The target was a BLUF domain-containing protein from Rubellimicrobium rubrum, and the sequence used may represent a single domain of it.

Target sequence: MDWLAGAMTWSGDTNPPGRGALVSDLLSLSLACVGEPRQMPLCRLVYASLRGPRSPSDLVKILETSEARNAVEAITGALVLTPDHYLQLLEGERRVVDACYQRICRDPRHSYVGLILFELIDERLFPDWSMSAVDLSEGDGMAPYTEGKEFRPEELPRAVIEQLFRDVAARLRRR

The starting design, a three-helix minibinder of 63 residues: PPPMSEKDKEIILRWIERYEDRGIFSSELARKIQRAIEESNGDGNDEDLQEALSILYAIANFA

This is the structural model for those sequences.
Amino acid sequence: MDWLAGAMTWSGDTNPPGRGALVSDLLSLSLACVGEPRQMPLCRLVYASLRGPRSPSDLVKILETSEARNAVEAITGALVLTPDHYLQLLEGERRVVDACYQRICRDPRHSYVGLILFELIDERLFPDWSMSAVDLSEGDGMAPYTEGKEFRPEELPRAVIEQLFRDVAARLRRR
Amino acid sequence: PPPMSEKDKEIILRWIERYEDRGIFSSELARKIQRAIEESNGDGNDEDLQEALSILYAIANFA
């Protein structure tokens, strides 16, 4: 169900008159709908996917279409590289993040997409970056979060995931 | 995975430069990815190439 489709649709016996009174009525309704800036709910979503083979020609197709989507610069976050998985955090307006995640889940080129965390938020952790990558795949990069064991994103406590991304945000700020 | 054509290589390298200019990659990561693409012989099974493609894929879907 599309919430926006019915917002300004009338079904009634009111006929719009000329320019005077009806315009004033429509402006009053519009001001009531838009009069105070609506704080769109922000959310944060973290998901994991397996690293796997990629076709260069598939990547080129995605790159060529990504510019049209970049106009929505509403999604911010970070991509974390681990030895076997990507962890990605998305923040933004809820409808935009929902649509983005659904596209990821339907893409047959994405392996084993698993939702780790979803929450409504008041403030972004990554307000200054559209999407930045941090490489924790080499050496002991993941060791603080896994206690040296194999990384299994679905088994990590929420607090560990949160600390990981707070550490990532701090690294990006200190460039 | 299919081999990388020279046309695809040129396009991918151009996008790596764009992403670095926008601050999406650190300079170190950008050079690592660029080197993996430039030094590839087109073998789709090259491990460094696959890492570079995977990173770019993950970012391009949301950038």
């Amino acid at each position: 169900m599309d919430w926006l489709a019915g917002a300004m649709t009338w079904s009634g016996d009111t006929n719009p008159p000329g320019r005077g009174a009806l315009v004033s009525d429509l402006l009053s309704l519009s001001l009531a709908c838009v009069g105070e800036p609506r704080q769109m709910p922000l959310c944060r979503l973290v998901y994991a996917s397996l690293r796997g083979p990629r076709s260069p020609s598939d990547l080129v197709k995605i790159l060529e279409t990504s510019e049209a989507r970049n106009a929505v610069e509403a999604i911010t976050g970070a991509l974390v590289l681990t030895p076997d998985h990507y962890l990605q955090l998305l923040e933004g307006e809820r409808r935009v993040v929902d649509a983005c995640y659904q596209r990821i889940c339907r893409d047959p080129r994405h392996s084993y997409v698993g939702l780790i965390l979803f929450e409504l938020i008041d403030e972004r952790l990554f307000p200054d970056w559209s999407m930045s990558a941090v490489d924790l795949s080499e050496g002991d990069g993941m060791a603080p979060y896994t206690e040296g064991k194999e990384f299994r994103p679905e088994e990590l406590p929420r607090a560990v995931i949160e600390q990981l991304f707070r550490d990532v945000a701090a690294r990006l700020r200190r460039r | 995975p299919p081999p990388m054509s020279e046309k695809d290589k040129e396009i991918i390298l151009r996008w790596i430069e764009r992403y670095e200019d926008r601050g999406i990659f650190s300079s170190e990561l950008a050079r690592k990815i660029q080197r993996a693409i430039e030094e590839s012989n087109g073998d789709g099974n090259d491990e460094d190439l696959q890492e570079a493609l995977s990173i770019l894929y993950a970012i391009a879907n949301f950038a």

The site on the target combined a hydrophobic helix face (Leu59, Val60, Ile62 and Leu63) with strand residues such as Leu79, Leu81, Tyr86 and Met131, bordered by charged and polar side chains. All structures and statements about binding here came from computation, with no experimental measurement behind them. Each mutant was made from the best binder so far, called the reference, and compared with it.

## Mutant 1: position 54

The mutation p.Ser54Met was predicted to weaken binding. Ser54, in the binder's third helix, had rested against target Tyr86 and hydrogen-bonded to both that residue and the backbone of Gly52. The mutant could not be placed reliably, but methionine lacks serine's hydroxyl and was plausibly too long for this spot. The starting design remained the reference.

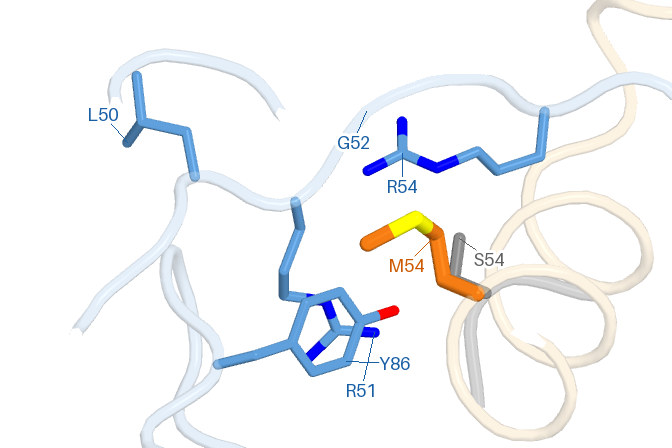
The p.Ser54Met site, with the old side chain in gray, the new one in orange, and target residues including Gly52 and Tyr86 in blue. Throughout, dashed lines are the polar contacts of just the one model drawn; the text counts only contacts that most of the models share.

## Mutant 2: positions 22, 57 and 61

Predicted affinity fell with p.Arg22Asn/p.Tyr57Asp/p.Asn61Ala, and the set was dropped. Binder Arg22 had only grazed the target, whereas Tyr57 in helix 3 had lain against target Arg54, Ile62, Arg109 and His110, with binder Asn61 also meeting Ile62. Losing the broad aromatic ring was a likely cost, though simultaneous changes and an uncertain binding geometry left the cause open.

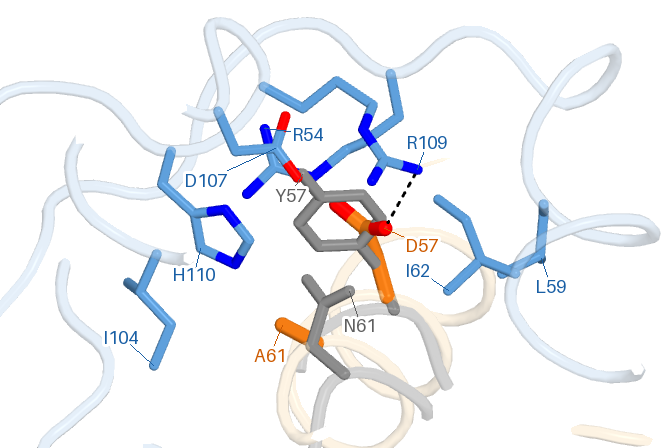
The mutations p.Tyr57Asp/p.Asn61Ala near target Arg54, Ile62, Arg109 and His110.

## Mutant 3: position 50

With p.Gln50Asn, predicted binding was essentially unchanged. The shorter amide in helix 3 still touched target Pro53 but gave up glutamine's hydrogen bond to the backbone of target Arg54, suggesting that this bond contributed little. The reference stayed as it was.

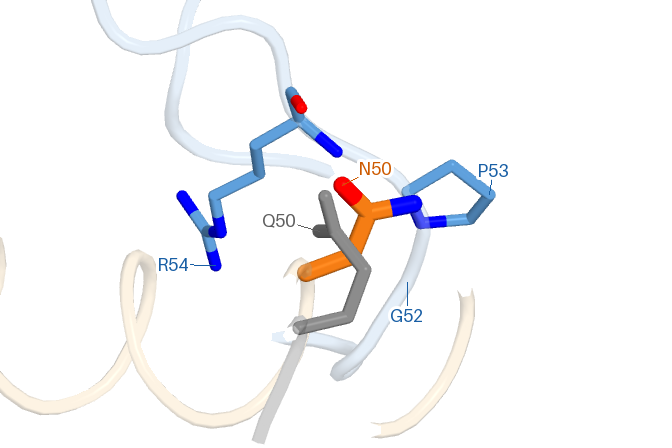
The mutation p.Gln50Asn beside target Gly52, Pro53 and Arg54.

## Mutant 4: positions 50, 60 and 63

The modelled interface deteriorated with p.Gln50Leu/p.Ala60Val/p.Ala63Lys, which was not kept. In the reference, Gln50 met target Pro53 and Arg54, Ala60 sat against target Leu63, and the terminal Ala63 brushed target Arg69. Valine may have crowded the helix contact, or lysine may have been repelled by the arginine, but there was no dependable model of the complex to test either idea.

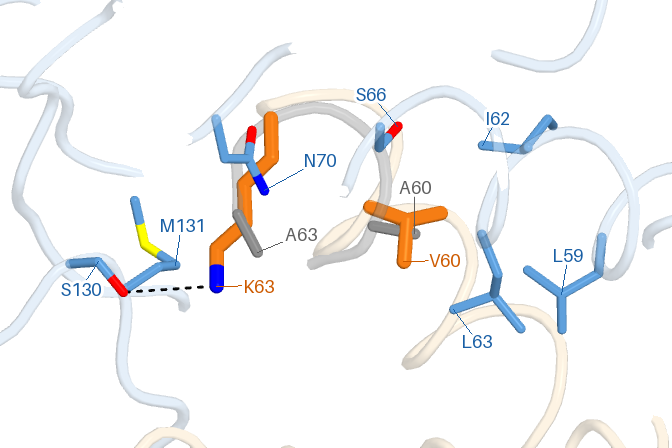
The mutations p.Ala60Val/p.Ala63Lys with target Leu63, Ser66 and Asn70.

## Mutant 5: position 56

Predicted binding was weaker with p.Leu56Tyr, so leucine stayed. This helix 3 residue had made a nonpolar contact with target Leu59. No clear binding arrangement emerged for the mutant, although a rigid ring with a polar tip may have fitted that surface less well than leucine did.

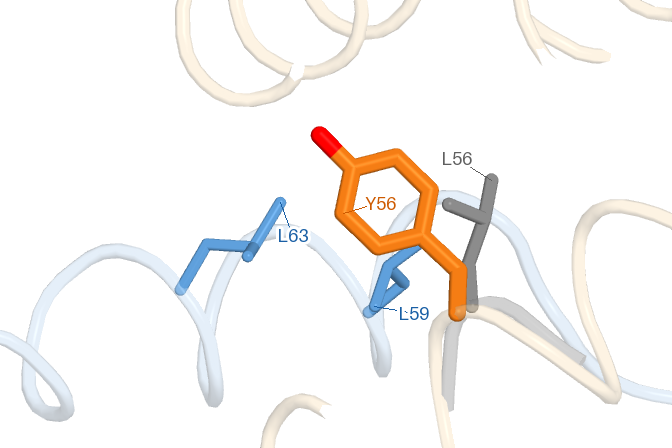
The mutation p.Leu56Tyr beside target Leu59 and Leu63.

## Mutant 6: position 61

The mutation p.Asn61Phe left predicted affinity about level. Near the end of helix 3, phenylalanine retained the contact with target Ile62, reached Ile104 and Asp107, and hydrogen-bonded through its backbone to target Asn70. The added contacts brought no evident advantage, and the mutation was not adopted.

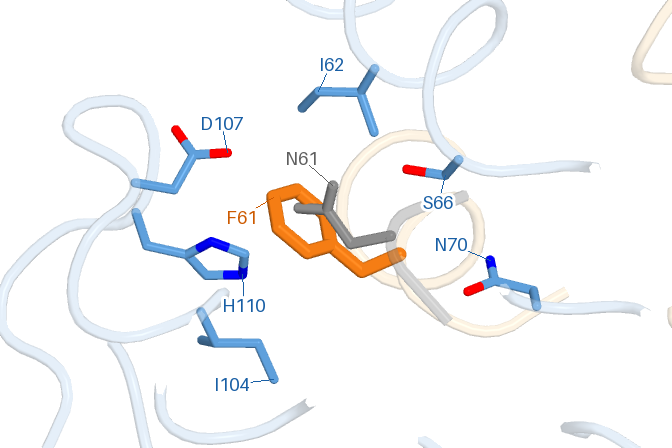
The mutation p.Asn61Phe among target Ile62, Asn70, Ile104 and Asp107.

## Mutant 7: positions 2, 15 and 62

Combining p.Pro2Asn/p.Trp15Ile/p.Phe62Val made little difference to predicted binding. Binder position 2 stayed peripheral. In helix 1, Ile15 kept tryptophan's contact with target Leu63 but not Glu67, which binder Tyr19 now touched. Binder Val62 met target Gln88, Leu90 and Met131, as phenylalanine had. Smaller hydrophobic residues thus seemed adequate in this combination, but the reference was retained.

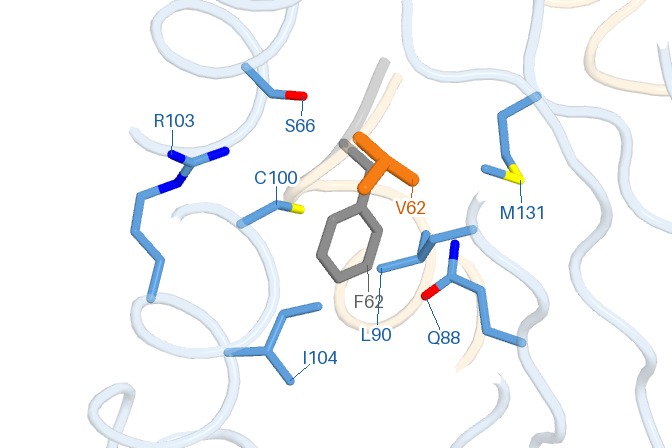
The mutation p.Phe62Val near target Gln88, Leu90 and Met131.

## Mutant 8: position 50

Predicted affinity held steady with p.Gln50Phe, which was not carried forward. Like asparagine before it, phenylalanine touched target Pro53 without bonding to the Arg54 backbone. That such different side chains fared alike suggested a permissive position.

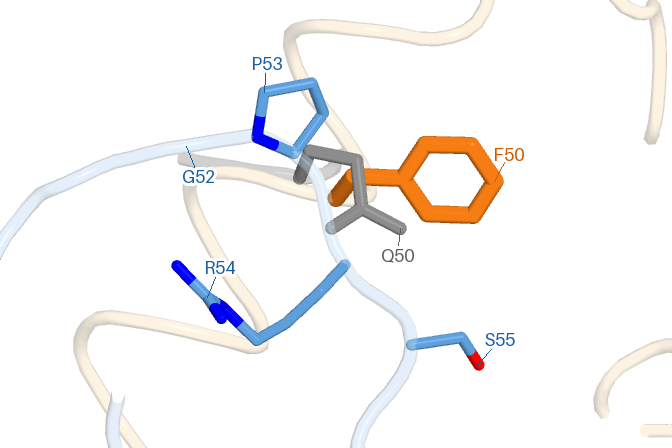
The mutation p.Gln50Phe alongside target Pro53, Arg54 and Ser55.

## Mutant 9: position 53

Introducing p.Leu53Tyr was predicted to weaken binding, and it was discarded. Leu53 in helix 3 had nestled among target Arg54, Pro56 and Leu59, where a loop runs into the helix. The mutant's placement was unresolved, so a poor fit of the larger ring in this corner was only an inference.

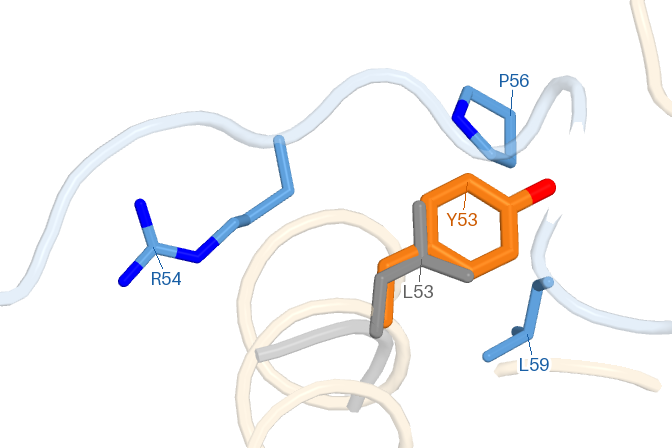
The mutation p.Leu53Tyr with target Arg54, Pro56 and Leu59.

## Mutant 10: positions 29, 56 and 61

With p.Leu29Ile/p.Leu56Ala/p.Asn61Asp, predicted affinity fell and the reference stood. The original residues had contacted target Ala133, Leu59 and Ile62, respectively. Alanine offers less nonpolar surface than leucine, and aspartate may have brought an unwelcome charge near target Asp107. No trustworthy complex was obtained, and the individual effects could not be separated.

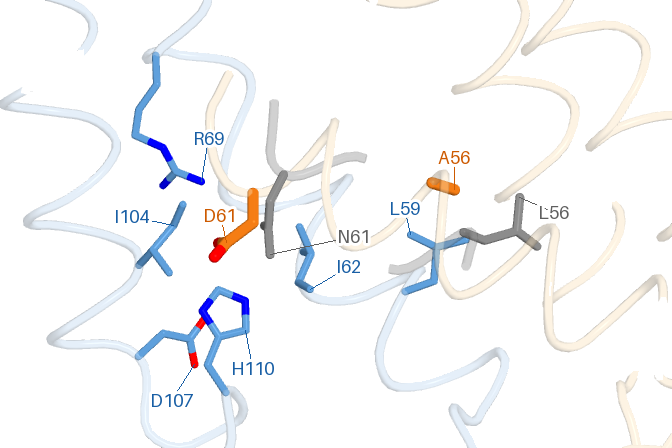
The mutations p.Leu56Ala/p.Asn61Asp near target Leu59, Ile62 and Asp107.

## Mutant 11: positions 29, 56 and 60

The modelled interface deteriorated sharply with p.Leu29Phe/p.Leu56Asp/p.Ala60Leu, and all three mutations were rejected. Aspartate put a charge where leucine had met target Leu59, while the residues that had faced target Ala133 and Leu63 both grew. Burying an unpaired charge is generally costly and crowding may have added to it, though the mutant had no reliable placement to confirm this.

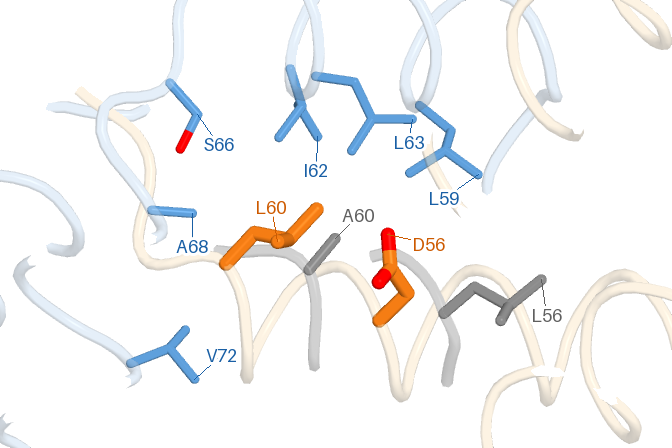
The mutations p.Leu56Asp/p.Ala60Leu beside target Leu59, Ile62 and Leu63.

## Mutant 12: position 23

The mutation p.Gly23Arg was predicted to strengthen binding, and this mutant became the reference. In the loop after helix 1, glycine had only skimmed target Trp129 and Ser132. Arginine lay against target Arg175 and hydrogen-bonded to it through its own backbone, which perhaps outweighed the closeness of two positive charges. Elsewhere, the backbone of binder Ala58 gained a hydrogen bond to target Gln88.

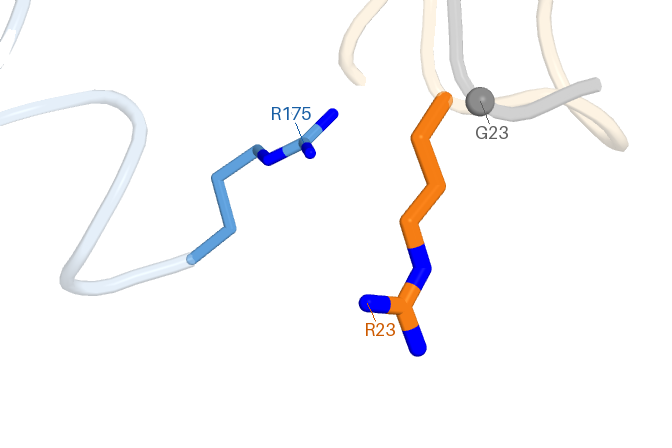
The mutation p.Gly23Arg next to target Arg175.

## Mutant 13: positions 4, 29 and 57

Predicted binding was much weaker with p.Met4Gln/p.Leu29Ile/p.Tyr57Thr, which was set aside. Binder Met4 had touched target Pro56, and Leu29 had touched Ala133. Binder Tyr57 had spanned target Arg54, Leu59, Ile62 and Arg109 while hydrogen-bonding to Asp107, a reach threonine was unlikely to match. Suspicion again fell on removing the tyrosine, but that change was not isolated and the new contacts were uncertain.

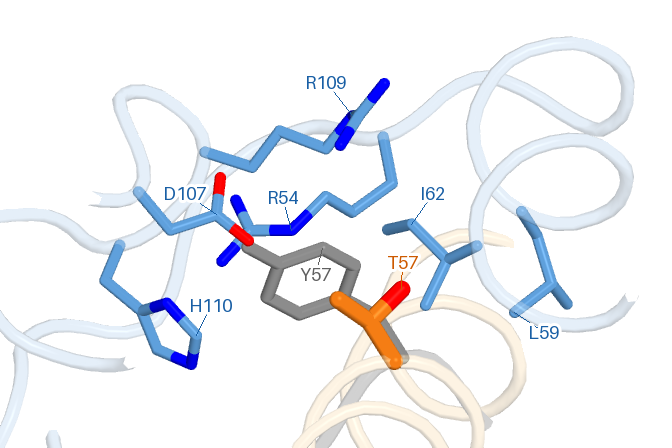
The mutation p.Tyr57Thr among target Arg54, Ile62, Asp107 and Arg109.

## Mutant 14: positions 51, 54 and 58

The modelled interface improved with p.Glu51Asn/p.Ser54Gly/p.Ala58Met, and these helix 3 mutations joined Arg23 in the reference. Glu51 had formed a salt bridge with target Arg51, whereas Asn51 hydrogen-bonded to both Arg51 and Asp135 and touched Leu81. A neutral amide can suit such neighbours of opposite charge.

Gly54 gave up serine's hydrogen bonds and made little contact. Met58 kept alanine's contact with target Leu79 and extended to Tyr47, Tyr86 and His110, though the backbone bond to Gln88 was lost. Glycine may have made room for methionine, but no single mutation could be credited. Elsewhere, binder Glu28 gained a salt bridge with target Arg175.

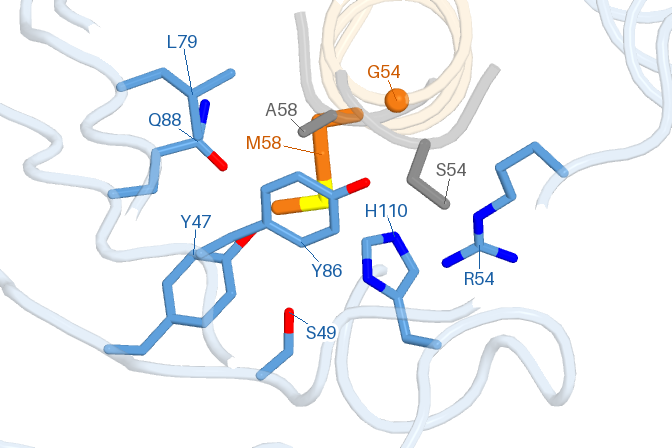
The mutations p.Ser54Gly/p.Ala58Met with target Tyr47, Leu79, Tyr86 and His110.

## Mutant 15: position 55

Predicted affinity fell steeply with p.Ile55Phe, so isoleucine was kept. From helix 3 it had contacted target Leu79, Leu81 and Ala133, and phenylalanine no longer met Leu81. Binder Asn51 also lost its bond to target Asp135, and binder Leu53 its contact with Leu59. The bulky ring may have disturbed the seating of the helix.

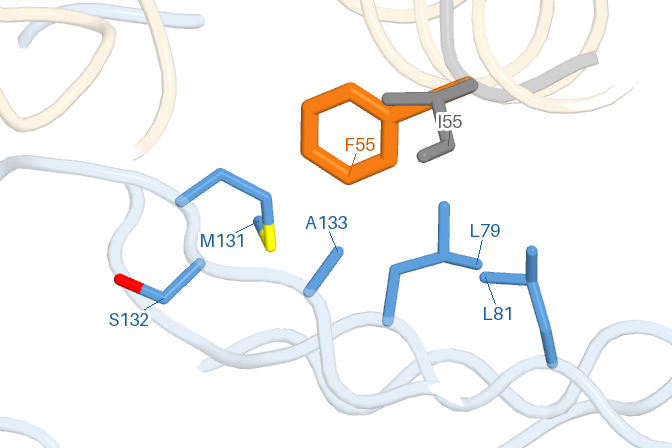
The mutation p.Ile55Phe near target Leu79, Leu81 and Ala133.

## Mutant 16: position 47

After p.Glu47Asn, the modelled interface was about as good as before. Glu47 in helix 3 had been close to the similarly charged target Glu138, while asparagine made no consistent contact. The repulsion had probably been minor, and the reference did not change.

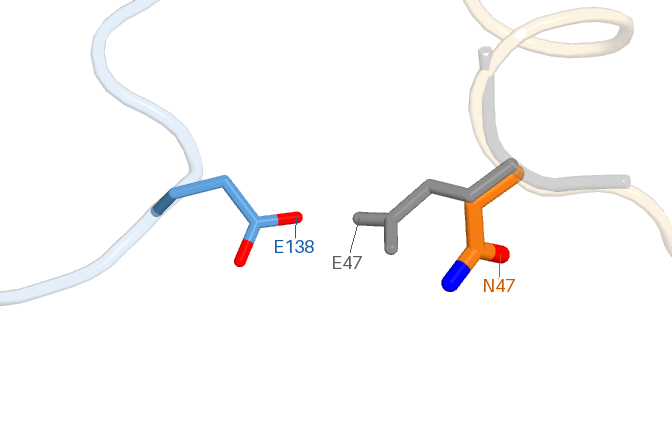
The mutation p.Glu47Asn and target Glu138.

## Mutant 17: position 11

The mutation p.Ile11Ser was predicted to weaken binding and was not retained. Serine in helix 1 still touched target Val60, but offered much less nonpolar surface than isoleucine. Binder Tyr19 lost contact with target Leu63, and binder Asn51 with Leu81 and Asp135, suggesting that the effect spread across the interface.

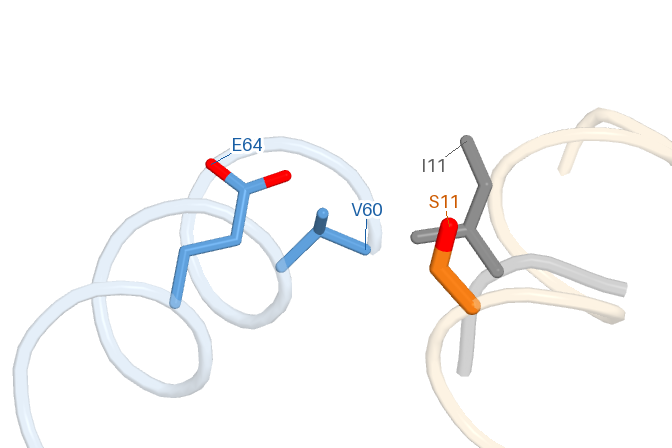
The mutation p.Ile11Ser beside target Val60 and Glu64.

## Mutant 18: position 62

Predicted affinity rose with p.Phe62Thr, making this mutant the reference. At the end of helix 3, phenylalanine had contacted target Ile75, Leu90, Cys100 and Met131, with a backbone hydrogen bond to Arg103. Threonine kept only Leu90 and Cys100. The contacts did not explain the gain, although a smaller residue may have been easier to accommodate.

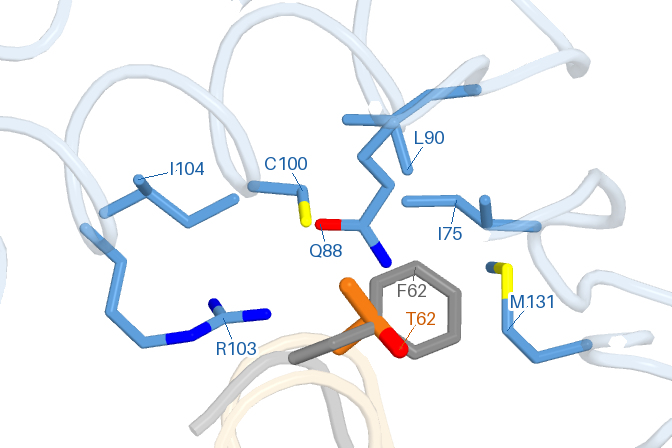
The mutation p.Phe62Thr among target Ile75, Leu90, Cys100 and Met131.

## The resulting design and the target's preferences

The best design overall carried p.Gly23Arg/p.Glu51Asn/p.Ser54Gly/p.Ala58Met/p.Phe62Thr. Its predicted binding was far stronger than that of the starting design, and its interface was modelled with confidence.

Final sequence: PPPMSEKDKEIILRWIERYEDRRIFSSELARKIQRAIEESNGDGNDEDLQNALGILYMIANTA

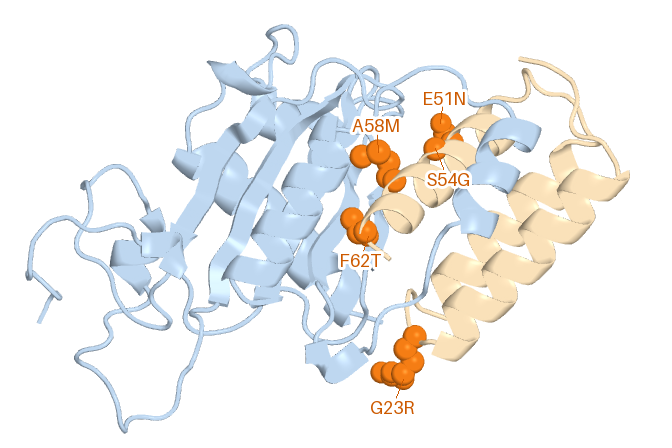
The whole final complex, with the target in pale blue, the binder in pale orange and side chains that differ from the start as orange spheres.

The predictions favored a binder whose third helix carried most of the interface. Leu53 and Leu56 covered target Leu59, Ile55 and Met58 lay on the strands, and Tyr57 reached target Arg54, Ile62, Arg109 and His110. The neutral amide at 51, glycine at 54 and long, flexible side chain at 58 were favored as a set, and compact threonine was preferred to phenylalanine at 62.

Helix 1 added hydrophobic cover, including Ile11 on target Val60. Arginine was favored over glycine at binder position 23, although its partners varied: in the final model it met target Asp128, Trp129 and Ser130, while binder Glu28 paired with Arg175. Binder positions 47, 50 and 61 tolerated the single substitutions tried, without benefit.

The predictions argued against aromatic replacements at 53, 55 and 56, methionine at 54 and serine at 11. Less directly, since the evidence came from combined mutations, they also discouraged removing Tyr57, shrinking or charging Leu56, and enlarging Ala60. Overall, they favored nonpolar side chains sized to fit the site over added bulk or additional contacts alone.